# An antibody Fv against the Reyranella DUF6854 domain-containing protein

This site asks a binder to cover a nonpolar surface while satisfying the charges and backbone groups beside it. On the target, a DUF6854 domain-containing protein from Reyranella, aromatic and aliphatic side chains from helices and strands lie next to a strand carrying histidine, glutamate and arginine. All structures here are computer models, and every effect on binding is predicted from them, not measured.

Target sequence: MTVTVVTRWTTPDAAASTAIAKRSKALWMKNGALDVRLNQIFTGPDTGNWLFIVVFADMAAYAKSFSTVSGSPDLQALLAENAKVGAVMHERMLLVGADI

Starting Fv: VH: EVQLQQSGAELVKPGASVKLSCKASGYTFTDYDIHWVKQRPGRGLEWIGRIDPFFSYAKYNLKFKSKATLTVDKPSSTAYMQLSSLTSEDSAVYYCARRELNRRSPMDYWGQGTTLTVSS VL: QAVVTQESALTTSPGETVTLTCRSSTGAVTTDNGANWVQEKPRHLFTGLIGGTSNRVPGVPARFSGSLIGNKAALTITGAQTEDEAIYFCALYYDDDWVFGGGTKLTVL

Predicted starting complex, target first:
């Protein structure tokens, strides 16, 4: 079953935050992510906010990647850049895939 | 049982730094943010900031951005707050509290508080 | 610069219904402010009661409820008990920060 981490963000500078997200994608993909996406909410609650989505093959891949990347100097630098832009993380979810 | 166990009282001199701890138990540490709150007598509560242990992501009240530094140690399930360049205005009781990072969640469990006294 | 305002003190009696309010200086309180209610009992004993305006923490007695009333967040205690004598803080989320109110001292006589 896949495991997916979703974070919801606001940013006053979409171009700057998108460039940072691209580098963050590269970091997570090097460290066991199956896929990384950046989506803007187009309709509904929180329209215009951003979702940064990281997919892992299973709970073990998620745990291994987490122990390596979270708190790493590379991730912390990207988070600091995004904070300097004025971006704010408002929500975080962990999703477990269902077979369909 | 969910617990947040804070470090003991501190008596320090002006200009020094101090590092306060908040050890979590009874739940998955990385599932909740740790919030830090200051209480002075007769002055209510002030929100200092929060840290997401999953990403080591901290967000600060602008008033405290040059005063406080929030960190975590995931293996020990412990959050830390370092306070720098201490003055008498920093004398207070400091609390940690946990909260999931979403709009529906409460600050449900609180630590017992750490009393910091800054005096010459 | 937001200021969150609460009644400084309220008195009630056992069995009575009492409502505490939480007002924002920036305008009407909405669900986006994620109103939190926290109880302080003697010796700095803090416990969370409500988050997200109305979501009661598991184990909190059902007599505690949260809502929006008019332009304010509200904590209602239906059938107050003597052990409910405490200081009650609300906190509101603004995009950048949480801001606490000054607290309401509830006396149950």
């Amino acid at each position: 079953m896949t495991v997916t981490v979703v974070t919801r963000w606001t940013t006053p500078d979409a171009a700057a935050s998108t460039a940072i997200a691209k580098r963050s994608k590269a970091l997570w993909m090097k460290n066991g992510a199956l896929d990384v996406r950046l989506n803007q909410i187009f309709t509904g609650p929180d329209t215009g906010n951003w979702l940064f989505i990281v997919v892992f093959a299973d709970m073990a891949a998620y745990a291994k990647s987490f122990s390596t990347v979270s708190g790493s100097p590379d991730l912390q630098a990207l988070l600091a850049e995004n904070a300097k832009v004025g971006a704010v993380m408002h929500e975080r979810m962990l999703l477990v895939g269902a077979d369909i | 049982e969910v617990q947040l166990q804070q470090s003991g009282a501190e008596l320090v001199k002006p200009g020094a730094s101090v590092k306060l701890s908040c050890k979590a138990s009874g739940y998955t540490f990385t599932d909740y943010d740790i919030h830090w709150v200051k209480q002075r007598p007769g002055r209510g509560l002030e929100w200092i900031g929060r840290i997401d242990p999953f990403f080591s992501y901290a967000k600060y009240n602008l008033k405290f951005k040059s005063k406080a530094t929030l960190t975590v140690d995931k293996p020990s399930s412990t959050a830390y707050m370092q306070l720098s360049s201490l003055t008498s205005e920093d004398s207070a009781v400091y609390y940690c509290a946990r909260r999931e990072l979403n709009r529906r969640s409460p600050m449900d469990y609180w630590g017992q508080g750490t009393t910091l006294t800054v005096s010459s | 610069q937001a200021v969150v305002t609460q009644e400084s003190a309220l008195t009630t009696s056992p069995g009575e219904t009492v409502t505490l309010t939480c007002r924002s200086s920036t305008g009407a309180v909405t669900t986006d402010n994620g109103a939190n209610w926290v109880q302080e009992k003697p010796r700095h004993l803090f416990t969370g009661l409500i988050g997200g305006t109305s979501n009661r923490v598991p184990g909190v007695p059902a007599r505690f409820s949260g809502s929006l009333i008019g332009n304010k967040a509200a904590l209602t205690i239906t059938g107050a008990q003597t052990e409910d004598e405490a200081i009650y803080f609300c906190a509101l989320y603004y995009d950048d920060d949480w801001v606490f109110g000054g607290g309401t001292k509830l006396t149950v006589l």

Binder residues are marked HC (heavy chain) or LC (light chain) and numbered sequentially along each chain. Unmarked residues belong to the target.

At the start, CDR-H2 covers the nonpolar surface with HC Phe54, HC Phe55 and HC Tyr57, while HC Asp52 forms a salt bridge with Arg92. CDR-H3 follows the strand from Met89 to Arg92, and LC Tyr93 in CDR-L3 meets His90. Each candidate is built from and compared with the incumbent, the best design so far.

## The heavy-chain loops around Met89 and Arg92

The first candidate has tyrosine in place of HC Arg50 and isoleucine in place of HC Phe54, and predicted affinity falls. In the incumbent, the arginine hydrogen-bonds to the Met89 backbone and the phenylalanine lies against Val5, Tyr62, Phe66 and Arg92. The candidate cannot be placed reliably on the target, so either substitution could be responsible.

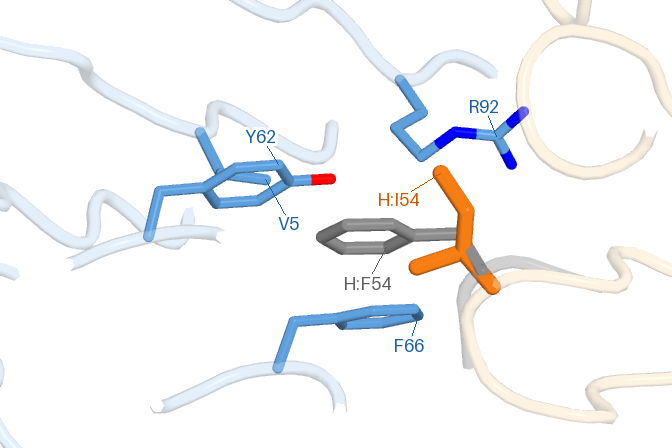
Isoleucine in place of HC Phe54, with the old side chain gray, the new one orange, and target residues Val5, Tyr62, Phe66 and Arg92 blue. Each close-up shows one of several predicted models, with close polar atoms joined by dashes; the text counts only contacts that most of the models share.

Aspartate in place of HC Leu101, in CDR-H3, gives a large predicted loss. The leucine lies along Met89, His90, Glu91 and Arg92, and its backbone hydrogen-bonds to that of Arg92. No dependable complex emerges with aspartate, but a short, charged side chain probably covers this strand poorly and is costly to strip of water.

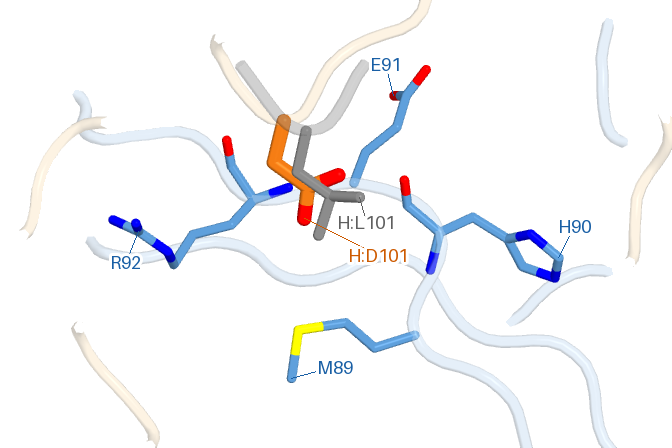
Aspartate in place of HC Leu101, beside Met89, His90, Glu91 and Arg92.

With serine in place of HC Arg50, arginine in place of HC Asp52 and phenylalanine in place of HC Tyr57, predicted binding is sharply reduced. The original residues supply hydrogen bonds to the Met89 backbone and the salt bridge to Arg92. The new geometry is uncertain, though removing hydrogen-bond donors and facing Arg92 with another positive charge are both plausible costs.

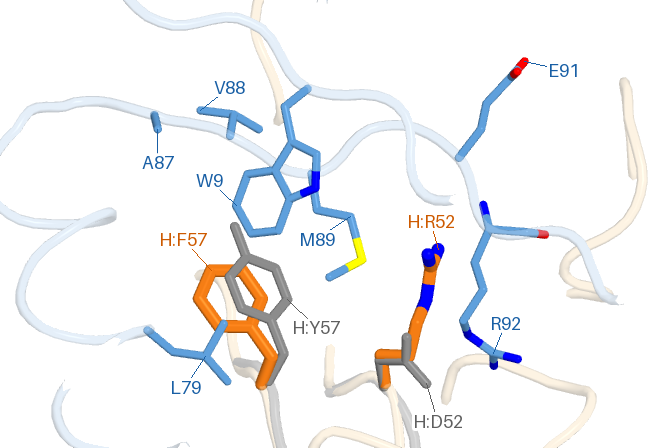
Phenylalanine in place of HC Tyr57 and arginine in place of HC Asp52, overlaid on the incumbent's pose near Trp9, Met89 and Arg92.

Tyrosine in place of HC Asp52, aspartate in place of HC Phe55 and glycine in place of HC Tyr57 make the modelled interaction much weaker. Between them, the incumbent's rings cover Thr7, Trp9, Trp28, Leu79 and Met89. Losing that cover along with the salt bridge is a likely explanation, although no trustworthy pose confirms it. The starting design remains the incumbent.

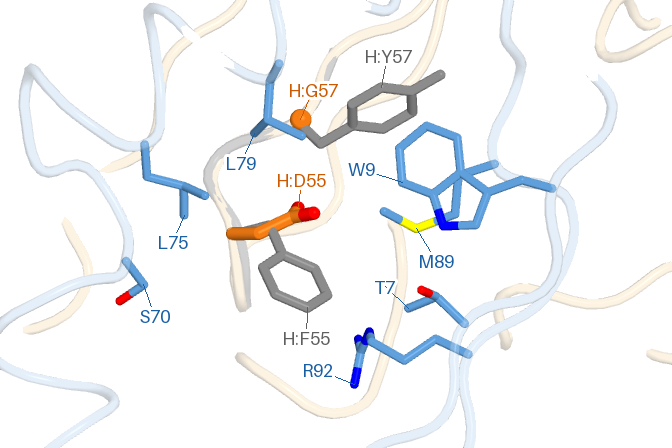
Aspartate in place of HC Phe55 and glycine in place of HC Tyr57, overlaid on the incumbent's pose near Thr7, Trp9, Leu79 and Met89.

## The aromatic patch and neighbouring loops

Tyrosine in place of each of HC Asp31, HC Phe54 and LC Asp95 leaves predicted binding about unchanged. HC Tyr54 hydrogen-bonds to Tyr62 but gives up the Val5 contact and a backbone hydrogen bond to Ser70. In CDR-H1, a backbone hydrogen bond to Arg92 passes from HC Thr30 to HC Tyr31, and HC Asp33 gains a salt bridge to Arg92. LC Tyr95 stays peripheral. These exchanges may cancel, and none is kept.

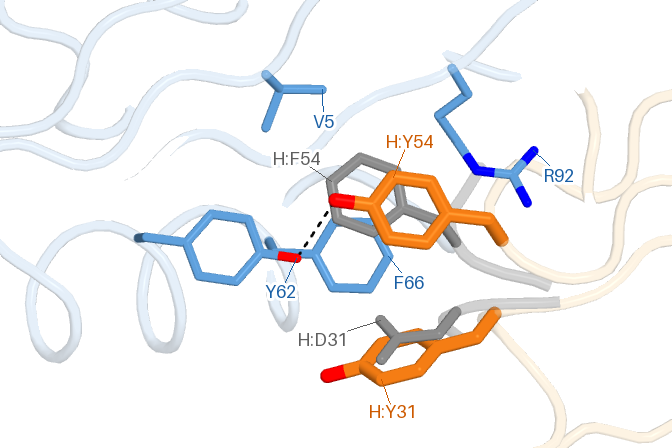
Tyrosine in place of HC Phe54 and of HC Asp31, with Val5, Tyr62, Phe66 and Arg92.

Glutamate in place of HC Asp31, leucine in place of HC Phe54 and tyrosine in place of HC Phe55 give a predicted gain. HC Leu54 keeps Tyr62, Phe66 and Arg92 but releases Val5, while HC Tyr55 adds Val5 and Phe66 to the old ring's contacts. HC Glu31, like the aspartate, only grazes Arg92. The smaller leucine may let its neighbour settle further into the patch. All three substitutions enter the new incumbent.

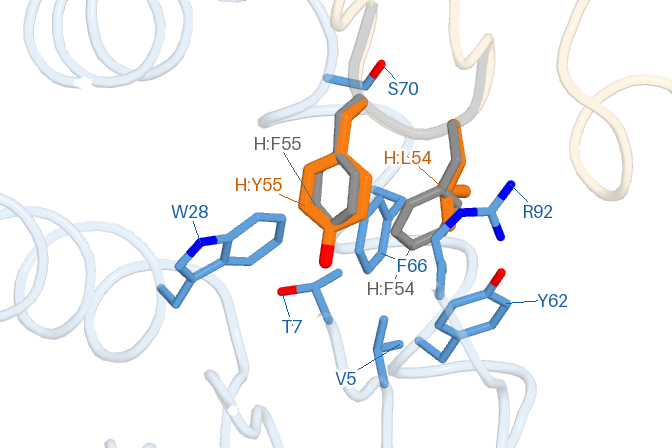
Tyrosine in place of HC Phe55 and leucine in place of HC Phe54, among Val5, Trp28, Tyr62, Phe66 and Arg92.

The next candidate carries arginine in place of HC Tyr55, glycine in place of HC Arg103 and aspartate in place of LC Tyr93. Predicted affinity falls steeply. These substitutions remove the ring in the nonpolar patch, the arginine that pairs with Asp46 and Glu91, and the tyrosine that hydrogen-bonds to His90. The modelled pose is unreliable, and the costs cannot be separated.

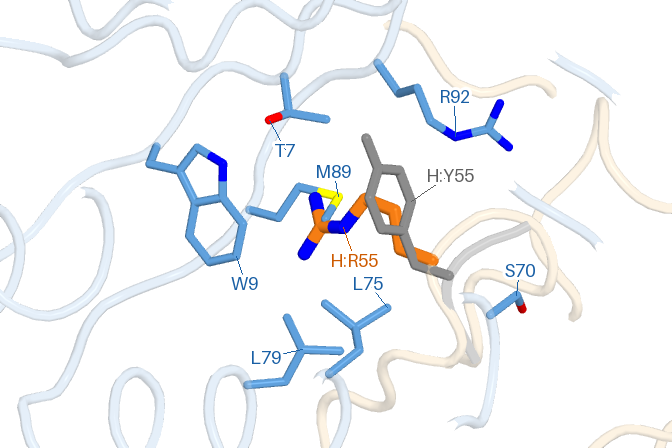
Arginine in place of HC Tyr55, overlaid on the incumbent's pose near Thr7, Trp9, Met89 and Arg92.

With leucine in place of HC Met107, predicted affinity rises. Neither side chain makes lasting contact with the target from this CDR-H3 position, so the contacts do not explain the result. A branched, less flexible side chain might support the loop better. The leucine is carried forward.

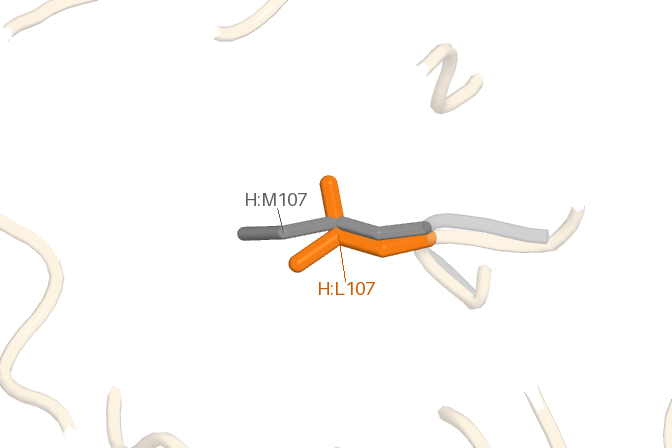
Leucine in place of HC Met107, with no target residue near enough to draw.

## Along the strand from Val88 to Arg92

For lysine in place of HC Arg50, isoleucine in place of HC Tyr57 and glutamate in place of LC Asp95, the predicted effect is negative. Both heavy-chain positions lose their hydrogen bonds to the Met89 backbone, and isoleucine reaches Leu79 but not Trp9 or Met89. The backbone hydrogen bond between LC Asp95 and His90 also goes, as does the contact of HC Lys59 with Val88. A new salt bridge from HC Asp33 to Arg92 apparently cannot offset the looser hold on the strand.

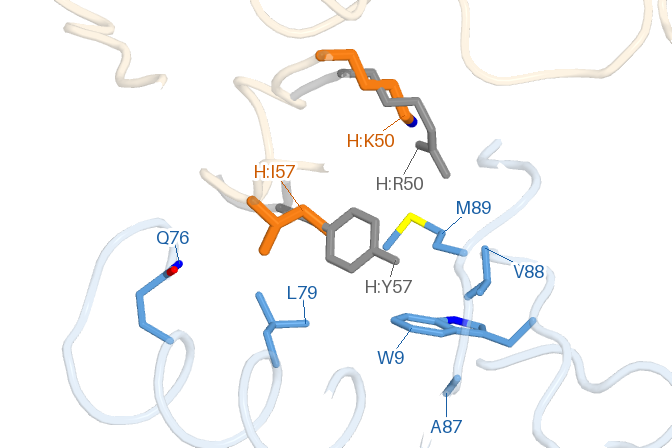
Isoleucine in place of HC Tyr57 and lysine in place of HC Arg50, near Trp9, Leu79, Val88 and Met89.

Glycine in place of HC Ser56, asparagine in place of HC Tyr57 and proline in place of LC Tyr93 bring a large predicted loss. The backbone hydrogen bond from HC Ser56 to Gln76 disappears, asparagine retains only Leu79, and the light chain loses its hydrogen bonds to His90. Again, a smaller residue seems unable to span Trp9 and Met89 as HC Tyr57 does, though its share of the loss is unknown.

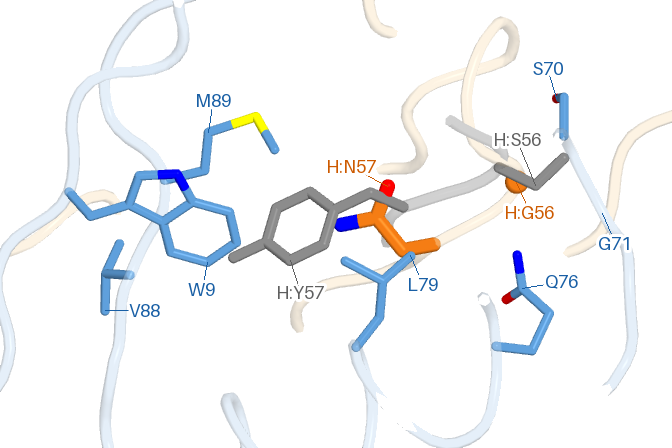
Asparagine in place of HC Tyr57 and glycine in place of HC Ser56, near Trp9, Gln76, Leu79 and Met89.

Given glutamine in place of HC Asp52, aspartate in place of HC Leu101 and glutamine in place of LC Asp96, the modelled interaction gets far weaker. HC Asp101 takes over the salt bridge to Arg92 but lacks the leucine's packing and backbone pairing. The Fv shifts: HC Tyr57 leaves Trp9 and Leu79, and HC Thr30 loses its bond to Arg92, while HC Leu54 picks up Ser70 and HC Tyr55 picks up Leu79. A relocated charge pair appears to be a poor exchange for a close fit along the strand.

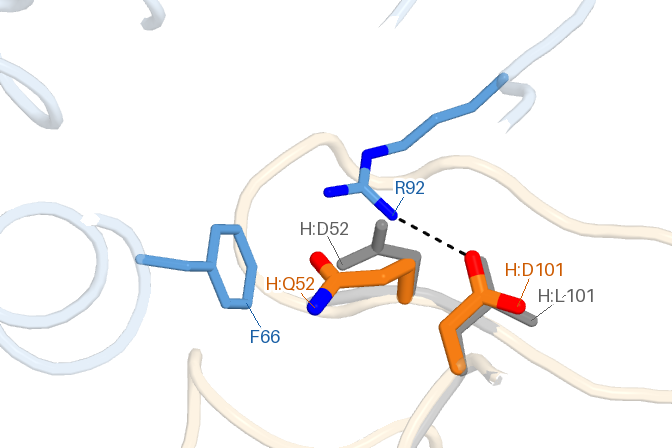
Aspartate in place of HC Leu101 and glutamine in place of HC Asp52, near Phe66 and Arg92, with the incumbent overlaid on the new pose.

Tyrosine in place of HC Asp52, asparagine in place of HC Leu54 and arginine in place of HC Tyr55 greatly reduce predicted binding. The new contacts cannot be assigned with confidence. Presumably Arg92 loses its acidic partner, while polar and charged groups are ill suited to the surface around Val5, Trp28 and Phe66.

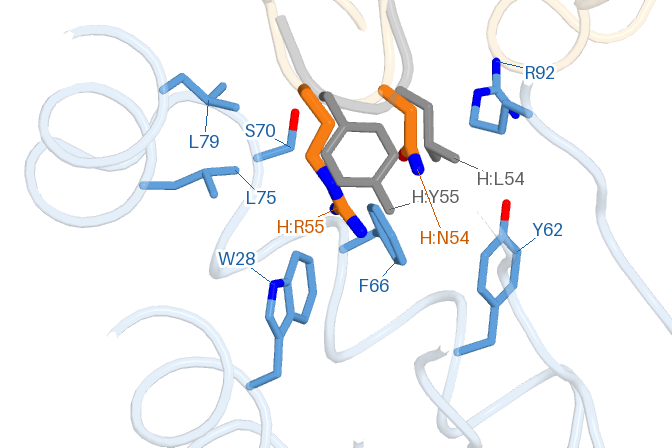
Arginine in place of HC Tyr55 and asparagine in place of HC Leu54, overlaid on the incumbent's pose near Trp28, Tyr62, Phe66 and Arg92.

Phenylalanine in place of HC Leu101 has an essentially neutral predicted effect. The ring covers the same stretch from Met89 to Arg92 and preserves the backbone pairing. Set against the aspartate results, this suggests that nonpolar bulk matters here more than exact shape. The incumbent keeps its leucine.

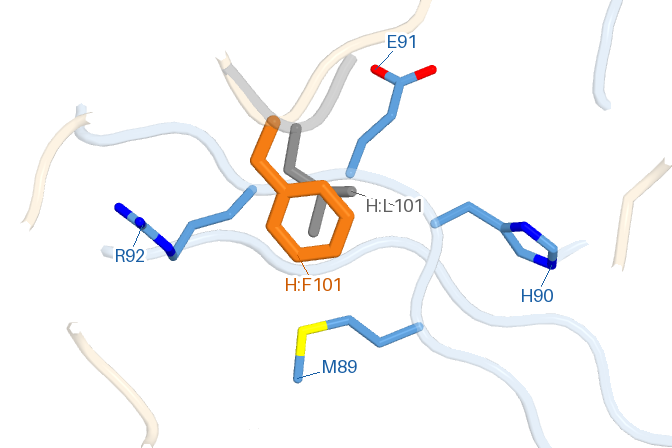
Phenylalanine in place of HC Leu101, beside Met89, His90, Glu91 and Arg92.

## The rim of the interface

With leucine in place of HC Glu100 and glycine in place of LC Asp96, predicted affinity rises sharply. HC position 100, in CDR-H3, has no persistent target contact before or after. LC Gly96 brushes His90 as well as Val88, and LC Asp95 loses its backbone hydrogen bond to His90, so the contacts do not account for the gain. Removing acidic groups might ease repulsion from Asp46 and Glu91, or the loops might sit more comfortably. Both substitutions join the incumbent, and neither can be credited alone.

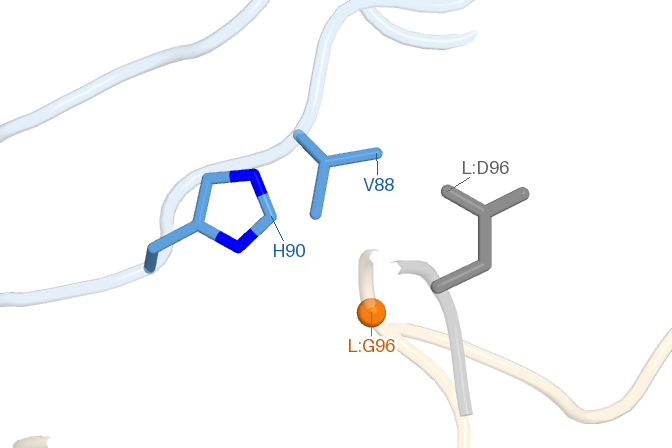
Glycine in place of LC Asp96, near Val88 and His90.

Glutamine in place of HC Glu31 leaves predicted affinity about level. Both side chains merely skim Arg92, which suggests that a negative charge adds little at this CDR-H1 position. The glutamate stays.

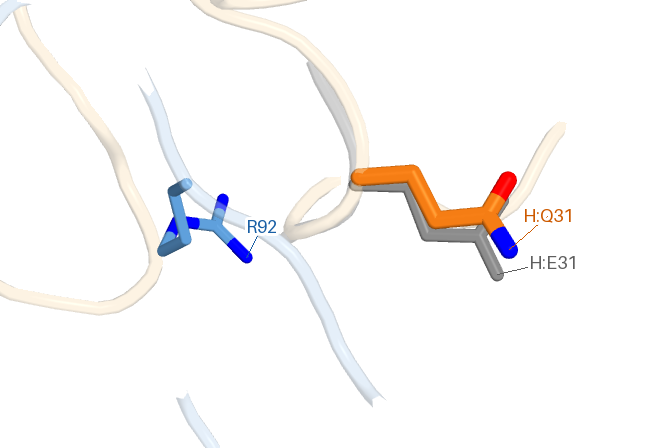
Glutamine in place of HC Glu31, near Arg92.

Lysine in place of HC Ser56 makes no appreciable difference to predicted binding. The backbone hydrogen bond to Gln76 survives, and the longer side chain adds a contact with Gly71 that seems to be worth little. The serine is retained.

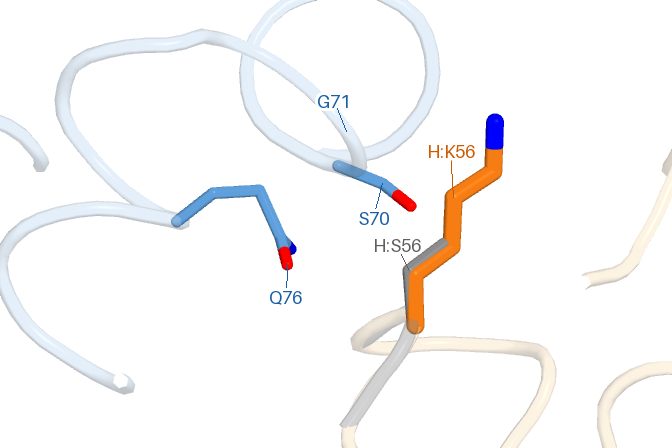
Lysine in place of HC Ser56, with Ser70, Gly71 and Gln76.

## Ring contacts at His90 and Phe66

Tryptophan in place of LC Tyr93 produces a predicted loss. Tyrosine both rests against His90 and hydrogen-bonds to it, whereas tryptophan hardly reaches it. HC Tyr55 also loses contact with Trp28. The bulkier indole probably cannot reproduce the placement of the tyrosine's ring and hydroxyl.

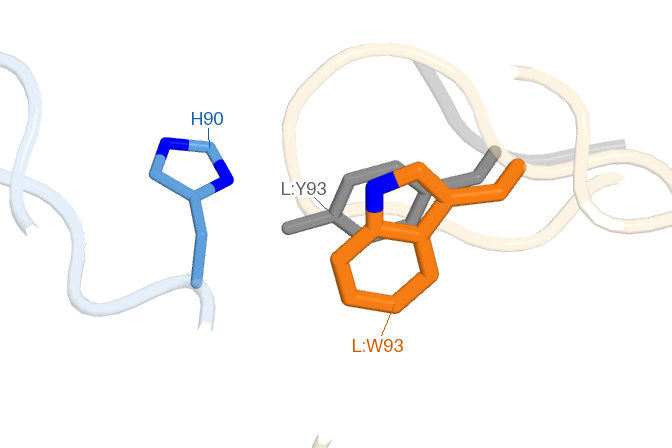
Tryptophan in place of LC Tyr93, beside His90.

Phenylalanine in place of HC Leu54 restores the starting residue, and the modelled interaction gets weaker. The ring regains Val5, but HC Tyr55 loses it, and the backbone hydrogen bonds from HC position 54 to Ser70 and from HC Ser56 to Gln76 disappear. This single substitution shows that the predictions prefer leucine in this background, perhaps because adjacent rings crowd each other and displace the loop.

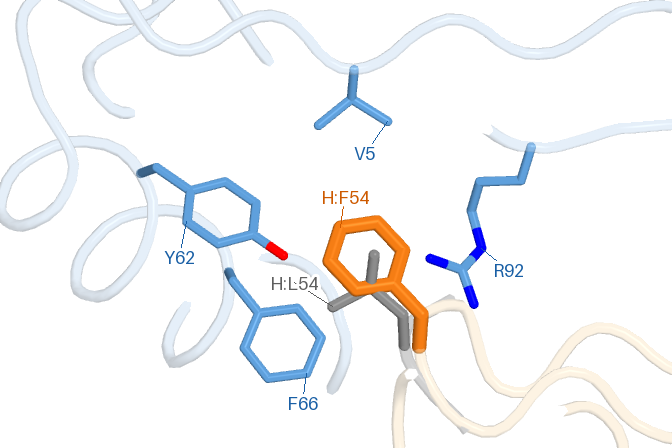
Phenylalanine in place of HC Leu54, among Val5, Tyr62, Phe66 and Arg92.

## The whole interface

The best design overall carries HC Glu31, HC Leu54, HC Tyr55, HC Leu100, HC Leu107 and LC Gly96. Its predicted binding is greatly improved over the start, and its interface is modelled with confidence.

Final Fv: VH: EVQLQQSGAELVKPGASVKLSCKASGYTFTEYDIHWVKQRPGRGLEWIGRIDPLYSYAKYNLKFKSKATLTVDKPSSTAYMQLSSLTSEDSAVYYCARRLLNRRSPLDYWGQGTTLTVSS VL: QAVVTQESALTTSPGETVTLTCRSSTGAVTTDNGANWVQEKPRHLFTGLIGGTSNRVPGVPARFSGSLIGNKAALTITGAQTEDEAIYFCALYYDGDWVFGGGTKLTVL

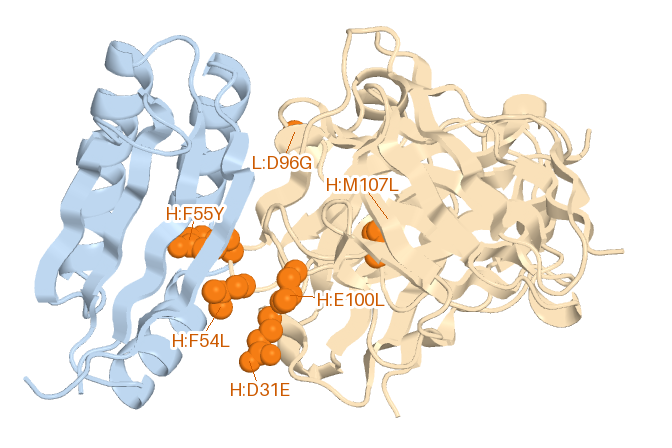
The final complex, with the target pale blue, the binder pale orange and side chains that differ from the start as orange spheres.

On the nonpolar surface, the predictions favor a CDR-H2 with a medium aliphatic side chain, HC Leu54, beside an aromatic one, HC Tyr55. They also favor HC Tyr57, which spans Trp9, Leu79 and Met89 and joins HC Arg50 in hydrogen-bonding to the Met89 backbone, and an acid at HC position 52 to pair with Arg92. Except at HC position 54, that evidence comes from combined substitutions.

Along the strand, the predictions favor a sizeable nonpolar residue at HC position 101, either leucine or phenylalanine, and tyrosine at LC position 93 against His90. HC positions 31 and 56 tolerate some variation. Residues with little or no contact also deserve attention, since HC Leu107 and the pair of HC Leu100 and LC Gly96 bring predicted gains.

The changes to avoid, on these predictions, are aspartate at HC position 101, tryptophan at LC position 93, and phenylalanine at HC position 54 beside HC Tyr55. The same goes for combinations that put a charge at HC position 55, shrink HC Tyr57, replace HC Arg50 or take HC Asp52 away from Arg92.